# Designing an antibody against a Mesorhizobium HNH endonuclease

The target is an HNH endonuclease from Mesorhizobium, or possibly one domain of it: MPDTGGRRKRGSEWKLSNAHEVRQLVRVQCGLCNVRRWYQPGDLKEIFGDIEAELVGSKMSCERCGKHEFMHVETQNPTARERQGIRVRRLAEIRVIRRVLWRDED

The starting antibody Fv, numbered sequentially along each chain: VH: QVQLVQSGSEVKKPGASVTVSCKASGYTFTKHPIHWVRQAPGQGLEWIGWIDPDGGETNYGQKFEDRVSMTRETSISTAYMELRSLRSDDTAVYYCLTNILRGDEYNAYWGQGTLVTVSS VL: DIQMTQSPSTLSASVGDRVTITCRASQTIKKGLAWYQQKPGKAPNILIYKADTLINGVPARFSGGGSGTEFTLTISGLQPDDFATYYCQQFGGFHYTFGQGTKVEIK

Folding the sequences together gives this model.
């Protein structure tokens, strides 16, 4: 089947906003523990900004082992059958904490 | 203390299905995925897939995706692997295994293996 | 999937020898590599994970090295118990894959 030229972004980054627009999920998996979590791209964008989806792994740690160096990320659009076996983790809240820094005058 | 005990050997005809069980003890079953790996006689190790017992999510190797189903029963700490539409080249020892990190100590624990023979 | 290529396929050595087994990945796996030892009729035993970290209880004569796409397992001072088949296994992708194995035989 020939590529119509509009199906793949050649020479461009695949960002969280791009994944969101096409209704993908972001699959994050720890290679050491094999713990897998599914996220909405829009939720991740709210946390990390509109970065490349594949960079999400470097910003997350495994909830079972605490390590970050083996986190793997892929954008996917699971089929209805596949979705029966997954649960999407959703952003509940971002808290902003104000921190006061002082300096002395010369 | 961590132990994985598999079901006994099986002899099957081509076209049949087989289910191998893997009963876990000595750790919290729902905290660690169970992997399945096979080894044909005189051959190397081949990864089939894994199941996360917490929720039942699976990840299958591309070669097996259309023929394998992995399930678990958490109340008896047991994982199951079903392989359908058996062929003679599915003859192998089938292993379950889990990887456990306790503090800074990592280890891999394997079941004893289950020989599945597919012949007419 | 990430392909793992081991060399050599078979290695003949004597007790006391230093032997080195090489594993190459088809794409970078950083340090996402484990080494296993298997004896006939037994399940494999893990020796090393994260490319270079010894599993508790594994003798110090075993060592691992490398990152990215090139990895080594070295046995310094080969013992009779070390004649076995060794496999590398990657966990740098979403699926595991194993190298084809290296059989270490007595010379």
């Amino acid at each position: 089947m020939p590529d119509t030229g509009g199906r793949r972004k050649r020479g461009s980054e695949w960002k969280l906003s791009n994944a969101h627009e096409v209704r993908q999920l972001v699959r994050v998996q720890c290679g050491l523990c094999n713990v897998r979590r599914w996220y909405q791209p829009g939720d991740l964008k709210e946390i990390f900004g509109d970065i490349e989806a594949e960079l999400v792994g470097s910003k997350m740690s495994c909830e079972r082992c605490g390590k970050h160096e083996f986190m793997h990320v892929e954008t996917q659009n699971p089929t209805a059958r596949e979705r029966q076996g997954i649960r999407v983790r959703r952003l509940a809240e971002i808290r902003v904490i104000r921190r006061v820094l002082w300096r002395d005058e010369d | 203390q961590v132990q994985l005990v598999q079901s006994g050997s099986e002899v099957k005809k081509p076209g049949a299905s087989v289910t191998v069980s893997c009963k876990a003890s000595g750790y919290t079953f729902t905290k660690h995925p169970i992997h399945w790996v096979r080894q044909a006689p005189g051959q190397g190790l081949e990864w089939i897939g894994w199941i996360d017992p917490d929720g039942g999510e699976t990840n299958y190797g591309q070669k097996f995706e259309d023929r394998v189903s992995m399930t678990r029963e958490t109340s008896i700490s047991t994982a199951y692997m079903e392989l359908r539409s058996l062929r003679s080249d599915d003859t192998a020892v089938y292993y379950c295994l889990t990887n456990i990190l306790r503090g800074d100590e990592y280890n891999a624990y394997w079941g004893q293996g289950t020989l599945v023979t597919v012949s007419s | 999937d990430i392909q793992m290529t081991q060399s050599p396929s078979t290695l003949s050595a004597s007790v006391g020898d230093r032997v080195t087994i090489t594993c190459r990945a088809s794409q970078t796996i950083k340090k996402g590599l484990a080494w296993y030892q298997q004896k006939p009729g037994k399940a494999p035993n893990i020796l090393i994970y994260k490319a270079d970290t010894l599993i508790n209880g594994v003798p110090a004569r075993f060592s691992g090295g490398g990152s990215g796409t090139e990895f080594t397992l070295t046995i310094s001072g080969l013992q009779p118990d070390d004649f076995a088949t060794y496999y590398c296994q990657q966990f740098g992708g979403f699926h595991y894959t194993f190298g084809q194995g290296t059989k270490v035989e007595i010379k």

All structures and binding outcomes here are computed predictions, not measurements.

## The heavy and light chain loops

What does K to D at position 31 of the heavy chain do? In the starting design, our first parent, this CDR-H1 lysine has a backbone hydrogen bond with target R64.

Predicted affinity is essentially unchanged, and the parent stays. D31 keeps the bond, which plausibly does not depend on the side chain, and forms no salt bridge with the arginine.

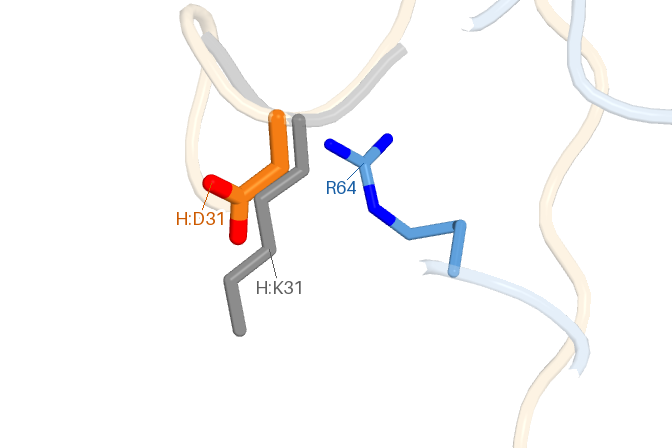
Heavy K to D at position 31 is shown beside target R64, with the old side chain gray, the new one orange and target residues blue. Dashes in these pictures mark polar contacts in a single prediction; some don't hold up in repeat predictions, and the text doesn't count them.

How does L to G at position 101 of the heavy chain fare? This CDR-H3 leucine rests against target C65.

The replacement is expected to reduce affinity and is dropped. The variant has no reliable modelled placement on the target. Glycine removes a nonpolar contact and loosens the backbone, and either could matter.

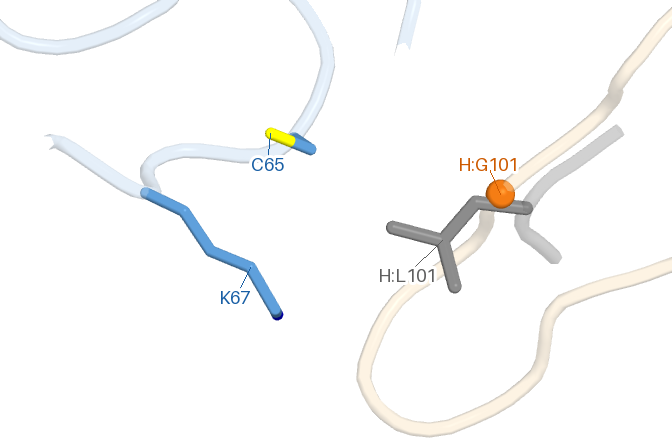
Heavy L to G at position 101 is shown with target C65 and K67.

What follows from F to L at position 91 of the light chain? This CDR-L3 ring lies against target G31, L32 and F70.

The variant is computed to be unfavorable, so F91 stays. Its binding geometry is too uncertain to read contacts from. Leucine is also hydrophobic, but may lack the broad, flat face needed to cover this patch.

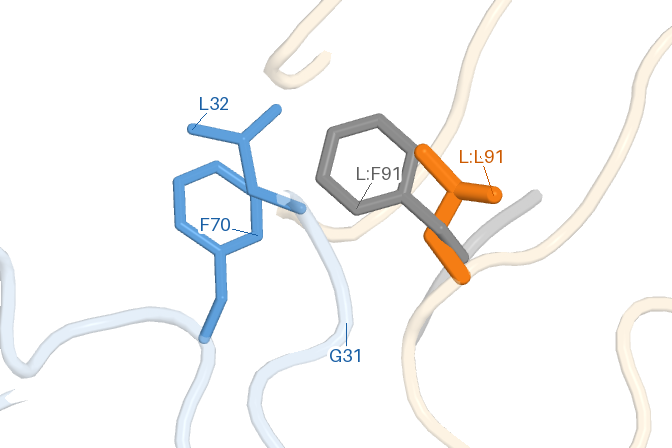
Light F to L at position 91 is shown with target G31, L32 and F70.

What if heavy K to D at position 31 and H to Y at position 32 accompany light F to V at position 94? Heavy K31 has its backbone bond to target R64, which H32 only grazes. Light F94, in CDR-L3, touches target R27, Q29, H72, V73 and E74 and has a backbone hydrogen bond with Q29.

Together they are expected to reduce affinity, and none is kept. No dependable arrangement emerges, and the loss cannot be assigned to any one replacement.

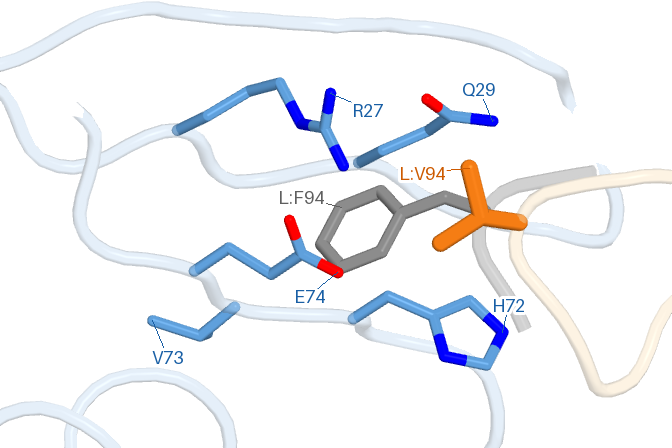
Light F to V at position 94 is shown with target R27, Q29, H72, V73 and E74.

What about just the heavy pair, K to D at position 31 and H to Y at position 32? Both original residues border target R64.

This variant is also computed to be unfavorable and is set aside, with its placement unresolved. Since D31 alone is neutral, the tyrosine, alone or with D31, seems poorly accommodated in this parent.

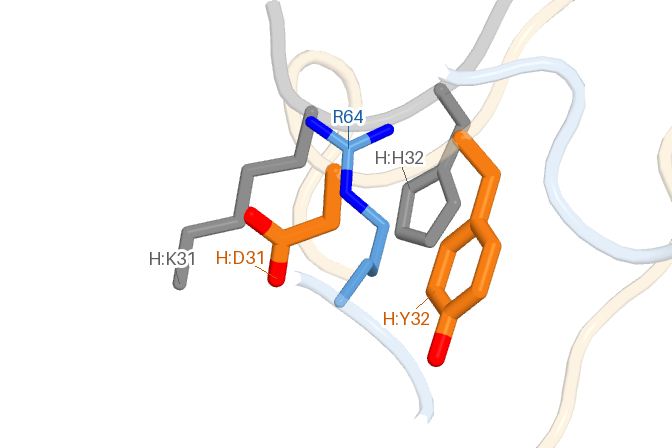
Heavy K to D at position 31 and H to Y at position 32 are shown with target R64.

How do heavy K to D at position 31 and L to G at position 101 behave together? The old residues meet the same target loop, at R64 and C65 respectively.

The combination is expected to reduce affinity, leaving the parent in place. Again the complex is poorly defined. The result resembles that of G101 alone, suggesting that D31 does not make up for the missing leucine.

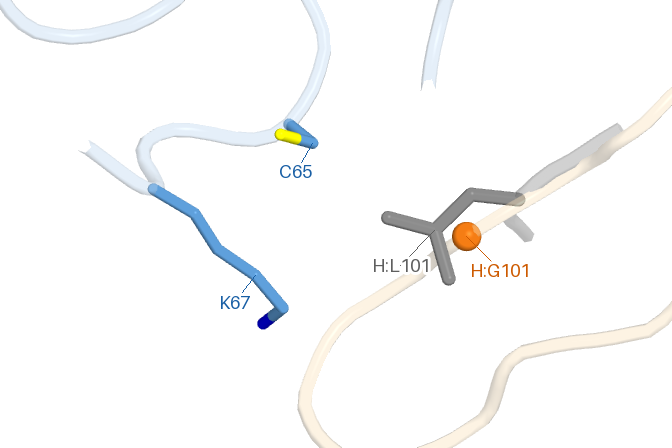
Heavy L to G at position 101 is shown with target C65 and K67.

What comes of heavy P to E at position 33 with light G to N at position 92? The CDR-H1 proline sits against target N34, and the CDR-L3 glycine has a backbone hydrogen bond with target H72.

The pair is computed to be unfavorable and is discarded. No trustworthy contacts are available to explain why. Proline and glycine both have unusual backbone preferences, so either replacement might distort its loop.

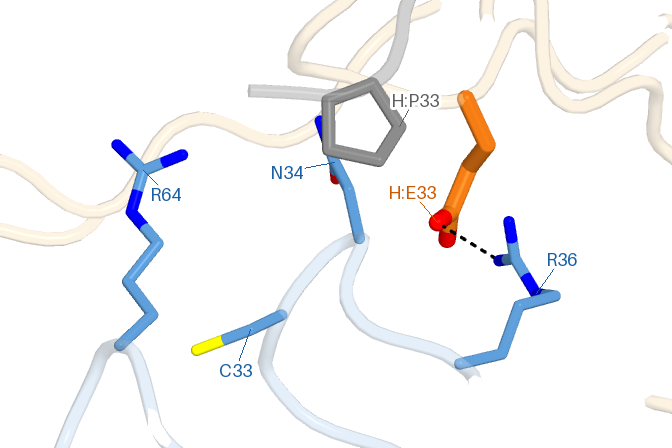
Heavy P to E at position 33 is shown with target C33, N34, R36 and R64.

## The heavy chain and the target's arginines

What happens when heavy K to D at position 31 and H to Y at position 32 are joined by heavy N to D at position 59? K31 and H32 border target R64, while N59, in CDR-H2, leans on target R36 and hydrogen-bonds to it.

This variant is expected to enhance affinity greatly and becomes the parent. D59 forms salt bridges with target R27 and R36. D31 now lies against target R64 and adds a salt bridge to its backbone bond, while Y32 contacts target C33 and R64.

Elsewhere, heavy E57 settles against target W38, heavy L101 reaches target K67, and heavy D104 pairs with that lysine. Light K50 loses its repulsive proximity to K67, and light G92 its bond to target H72.

The same CDR-H1 pair is unfavorable without D59, so the aspartate makes the difference in this setting. Its charge probably anchors the antibody on the strand arginines, letting the other contacts form. Whether it would suffice alone is untested.

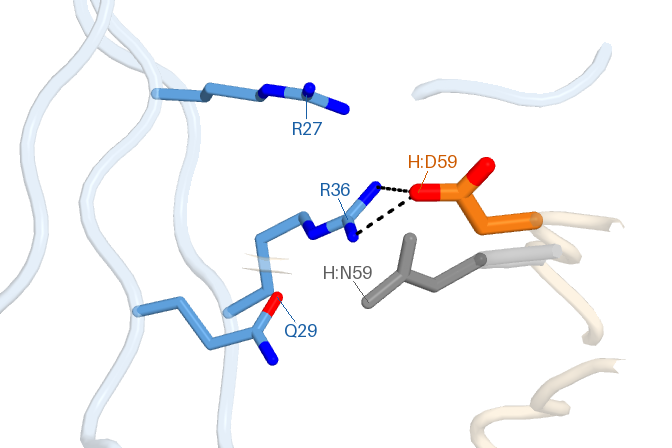
Heavy N to D at position 59 is shown with target R27, Q29 and R36.

What is the effect of heavy D to S at position 54 with D to N at position 59? In the parent's CDR-H2, D54 has a salt bridge and a backbone hydrogen bond with target R87, and D59 pairs with target R27 and R36.

A large reduction in affinity is expected, so both aspartates stay. The prediction gives no convincing binding geometry. Removing negative charge opposite arginines is the likely cause, though each replacement's share is unknown.

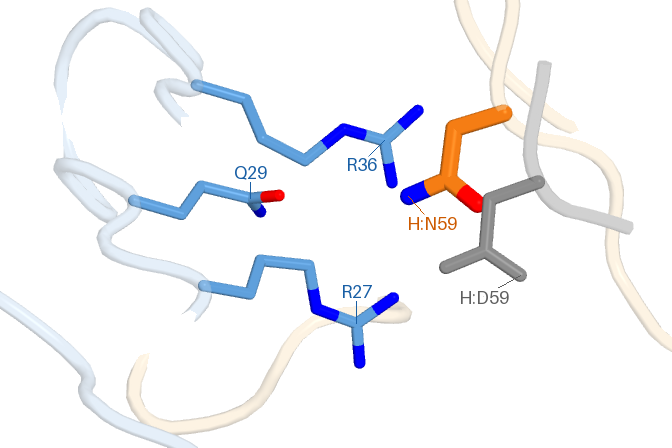
Heavy D to N at position 59 is shown with target R27, Q29 and R36.

How does the heavy chain respond to D to N at position 31, D to E at position 54 and Y to L at position 106? D31 pairs with target R64 and D54 with target R87. Y106, in CDR-H3, covers target L32 and hydrogen-bonds to its backbone.

The set is computed to be unfavorable and is not carried forward. N31 retains only the backbone bond, E54 leaves R87 for R64, and L106 makes no lasting contact. Heavy D52 also pairs with R64, but heavy Y32 no longer rests on it. The new salt bridges apparently fail to offset the losses, although no single replacement can be blamed.

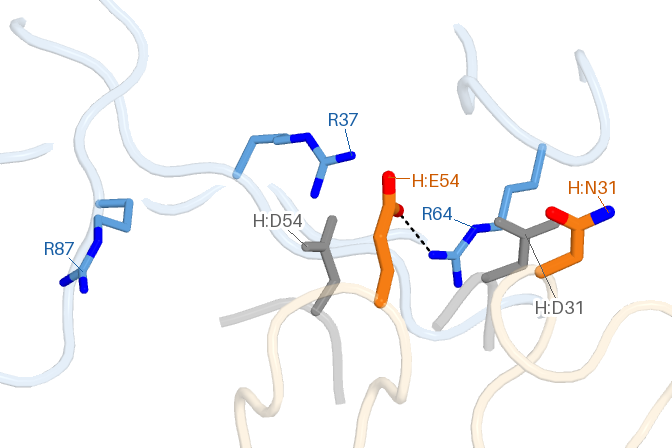
Heavy D to N at position 31 and D to E at position 54 are shown with target R37, R64 and R87.

## CDR-H3 and CDR-L3

What does heavy L to G at position 101 do in the current parent? Here the leucine touches target K67 as well as C65.

It is expected to reduce affinity, and L101 remains. Glycine only brushes target C33, R64 and C65. Heavy G103 gains a backbone bond with K67 and light Y96 a bond to the backbone of target G31, while heavy D59 loses target R27. The added bonds seem a poor substitute for the leucine's bulk.

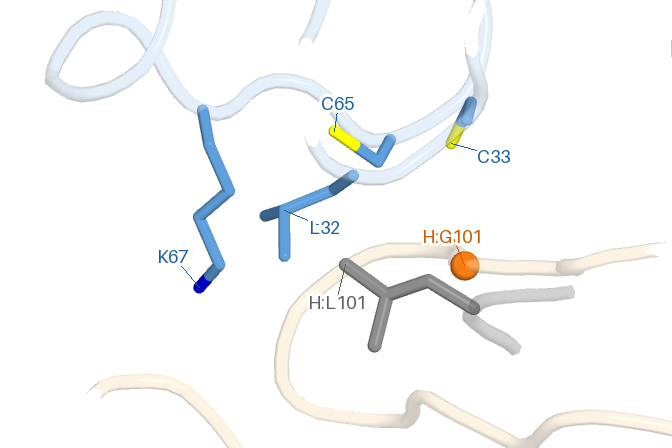
Heavy L to G at position 101 is shown with target L32, C33, C65 and K67.

How does light F to V at position 94 fare on its own? The ring spans target R27, Q29, H72, V73 and E74.

The replacement is computed to be favorable, and this variant becomes the parent. V94 keeps R27, Q29 and H72 but gives up V73 and E74, and heavy D59 loses its salt bridge with R27. These contacts do not explain the gain, though a compact side chain may fit this polar surface more easily. The earlier unfavorable variant containing V94 also carried the CDR-H1 pair without D59, so it says little about valine itself.

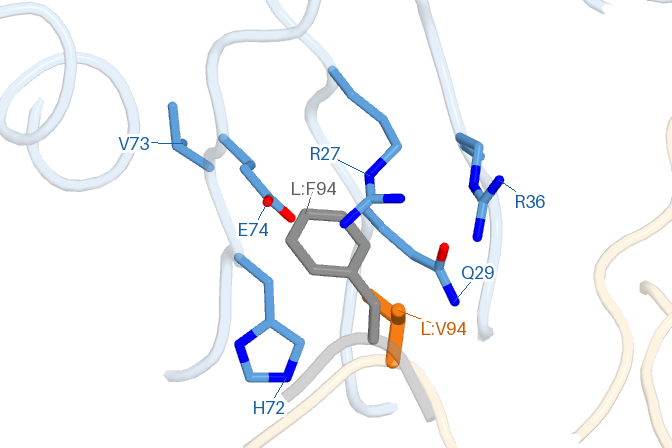
Light F to V at position 94 is shown with target R27, Q29, R36, H72, V73 and E74.

With light V94 present, what does heavy L to G at position 101 do? The leucine now lies against target L32, C65 and K67.

Once more the replacement is computed to be unfavorable and is dropped. G101 makes only glancing contact with target C33, R64 and C65. The same result in different parents suggests a real need to fill this space.

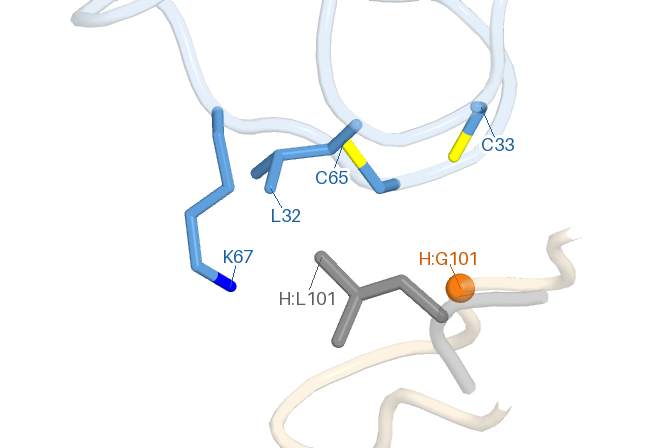
Heavy L to G at position 101 is shown with target L32, C33, C65 and K67.

## Around target R64 and N34

What results from heavy D to K at position 31 with N to Q at position 99? D31 has close contact, a salt bridge and a backbone bond with target R64. N99, in CDR-H3, hydrogen-bonds to target N34.

The variant is expected to reduce affinity sharply, and the parent stands. Q99 still bonds to N34, but K31 keeps only the backbone bond. Heavy Y32 loses target C33, heavy D54 loses its salt bridge with target R87, and light K50 again approaches the like charge of target K67.

Reversing the charge beside R64 plausibly costs more here than in the starting design, where D31 forms no salt bridge. The longer glutamine may also shift the interface.

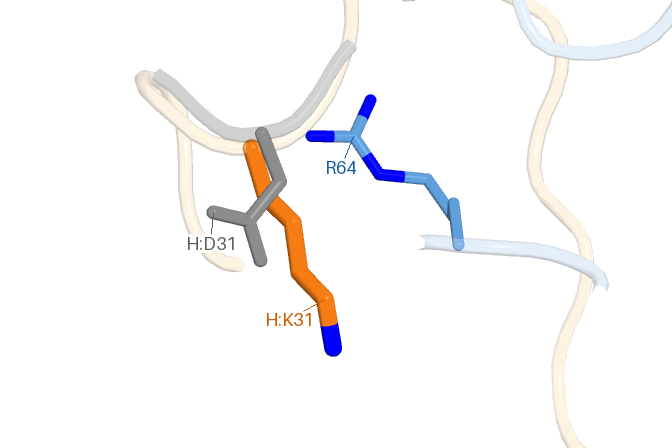
Heavy D to K at position 31 is shown with target R64.

What about heavy H to T at position 35 with P to I at position 53? H35, in CDR-H1, presses against target N34 and hydrogen-bonds to it. P53, in CDR-H2, has no consistent target contact.

These replacements are expected to enhance affinity, and both are kept. T35 scarcely reaches N34, and I53 also stays clear of the target. However, heavy W50 and light Y96 now close against N34, and Y96 bonds to the backbone of target G31. The smaller threonine may make room for these rings, or isoleucine may alter the CDR-H2 backbone. Their contributions cannot be separated.

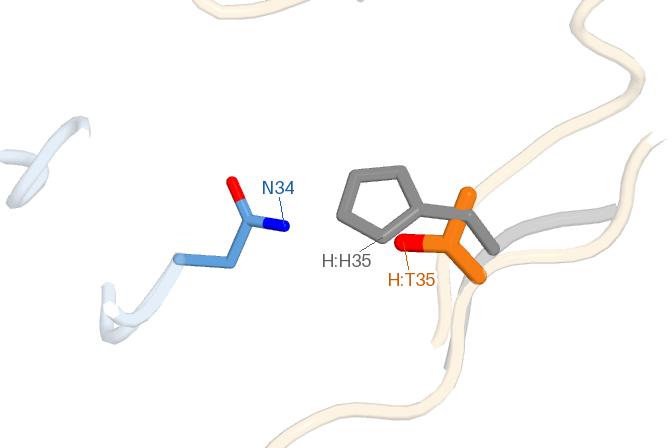
Heavy H to T at position 35 is shown with target N34.

## What the target wants

That last variant is the best overall, with a confidently modelled interface, and is expected to enhance affinity greatly over the start. It carries heavy D31, Y32, T35, I53 and D59 and light V94.

Its sequence is: VH: QVQLVQSGSEVKKPGASVTVSCKASGYTFTDYPITWVRQAPGQGLEWIGWIDIDGGETDYGQKFEDRVSMTRETSISTAYMELRSLRSDDTAVYYCLTNILRGDEYNAYWGQGTLVTVSS VL: DIQMTQSPSTLSASVGDRVTITCRASQTIKKGLAWYQQKPGKAPNILIYKADTLINGVPARFSGGGSGTEFTLTISGLQPDDFATYYCQQFGGVHYTFGQGTKVEIK

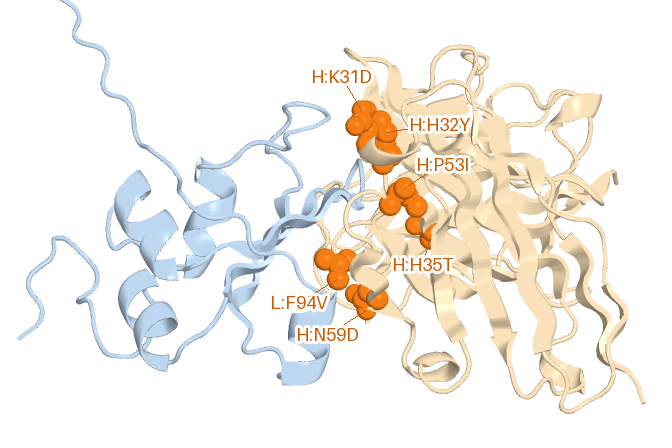
The whole final complex is shown with the target pale blue, the binder pale orange and the side chains that differ from the start as orange spheres.

The predictions favor acidic side chains facing the target's basic ones. Heavy D31 meets target R64, D54 meets R87, E57 and D59 meet R36, and D104 meets K67. D59 has the clearest support, and heavy D31 and Y32 appear in a favorable variant only alongside it.

They also favor nonpolar bulk over target G31, L32, C65 and F70, supplied by light F91 and Y49 and heavy L101 and Y106. Target N34 is held by hydrogen bonds from heavy N99 and light Y96, with heavy P33 and W50 close around it. Smaller side chains do well at light position 94 and, together with heavy I53, at heavy position 35.

The predictions argue against glycine at heavy position 101, leucine at light position 91, and combining heavy E33 with light N92. They likewise disfavor the variants that neutralize or reverse the charges facing the target's arginines.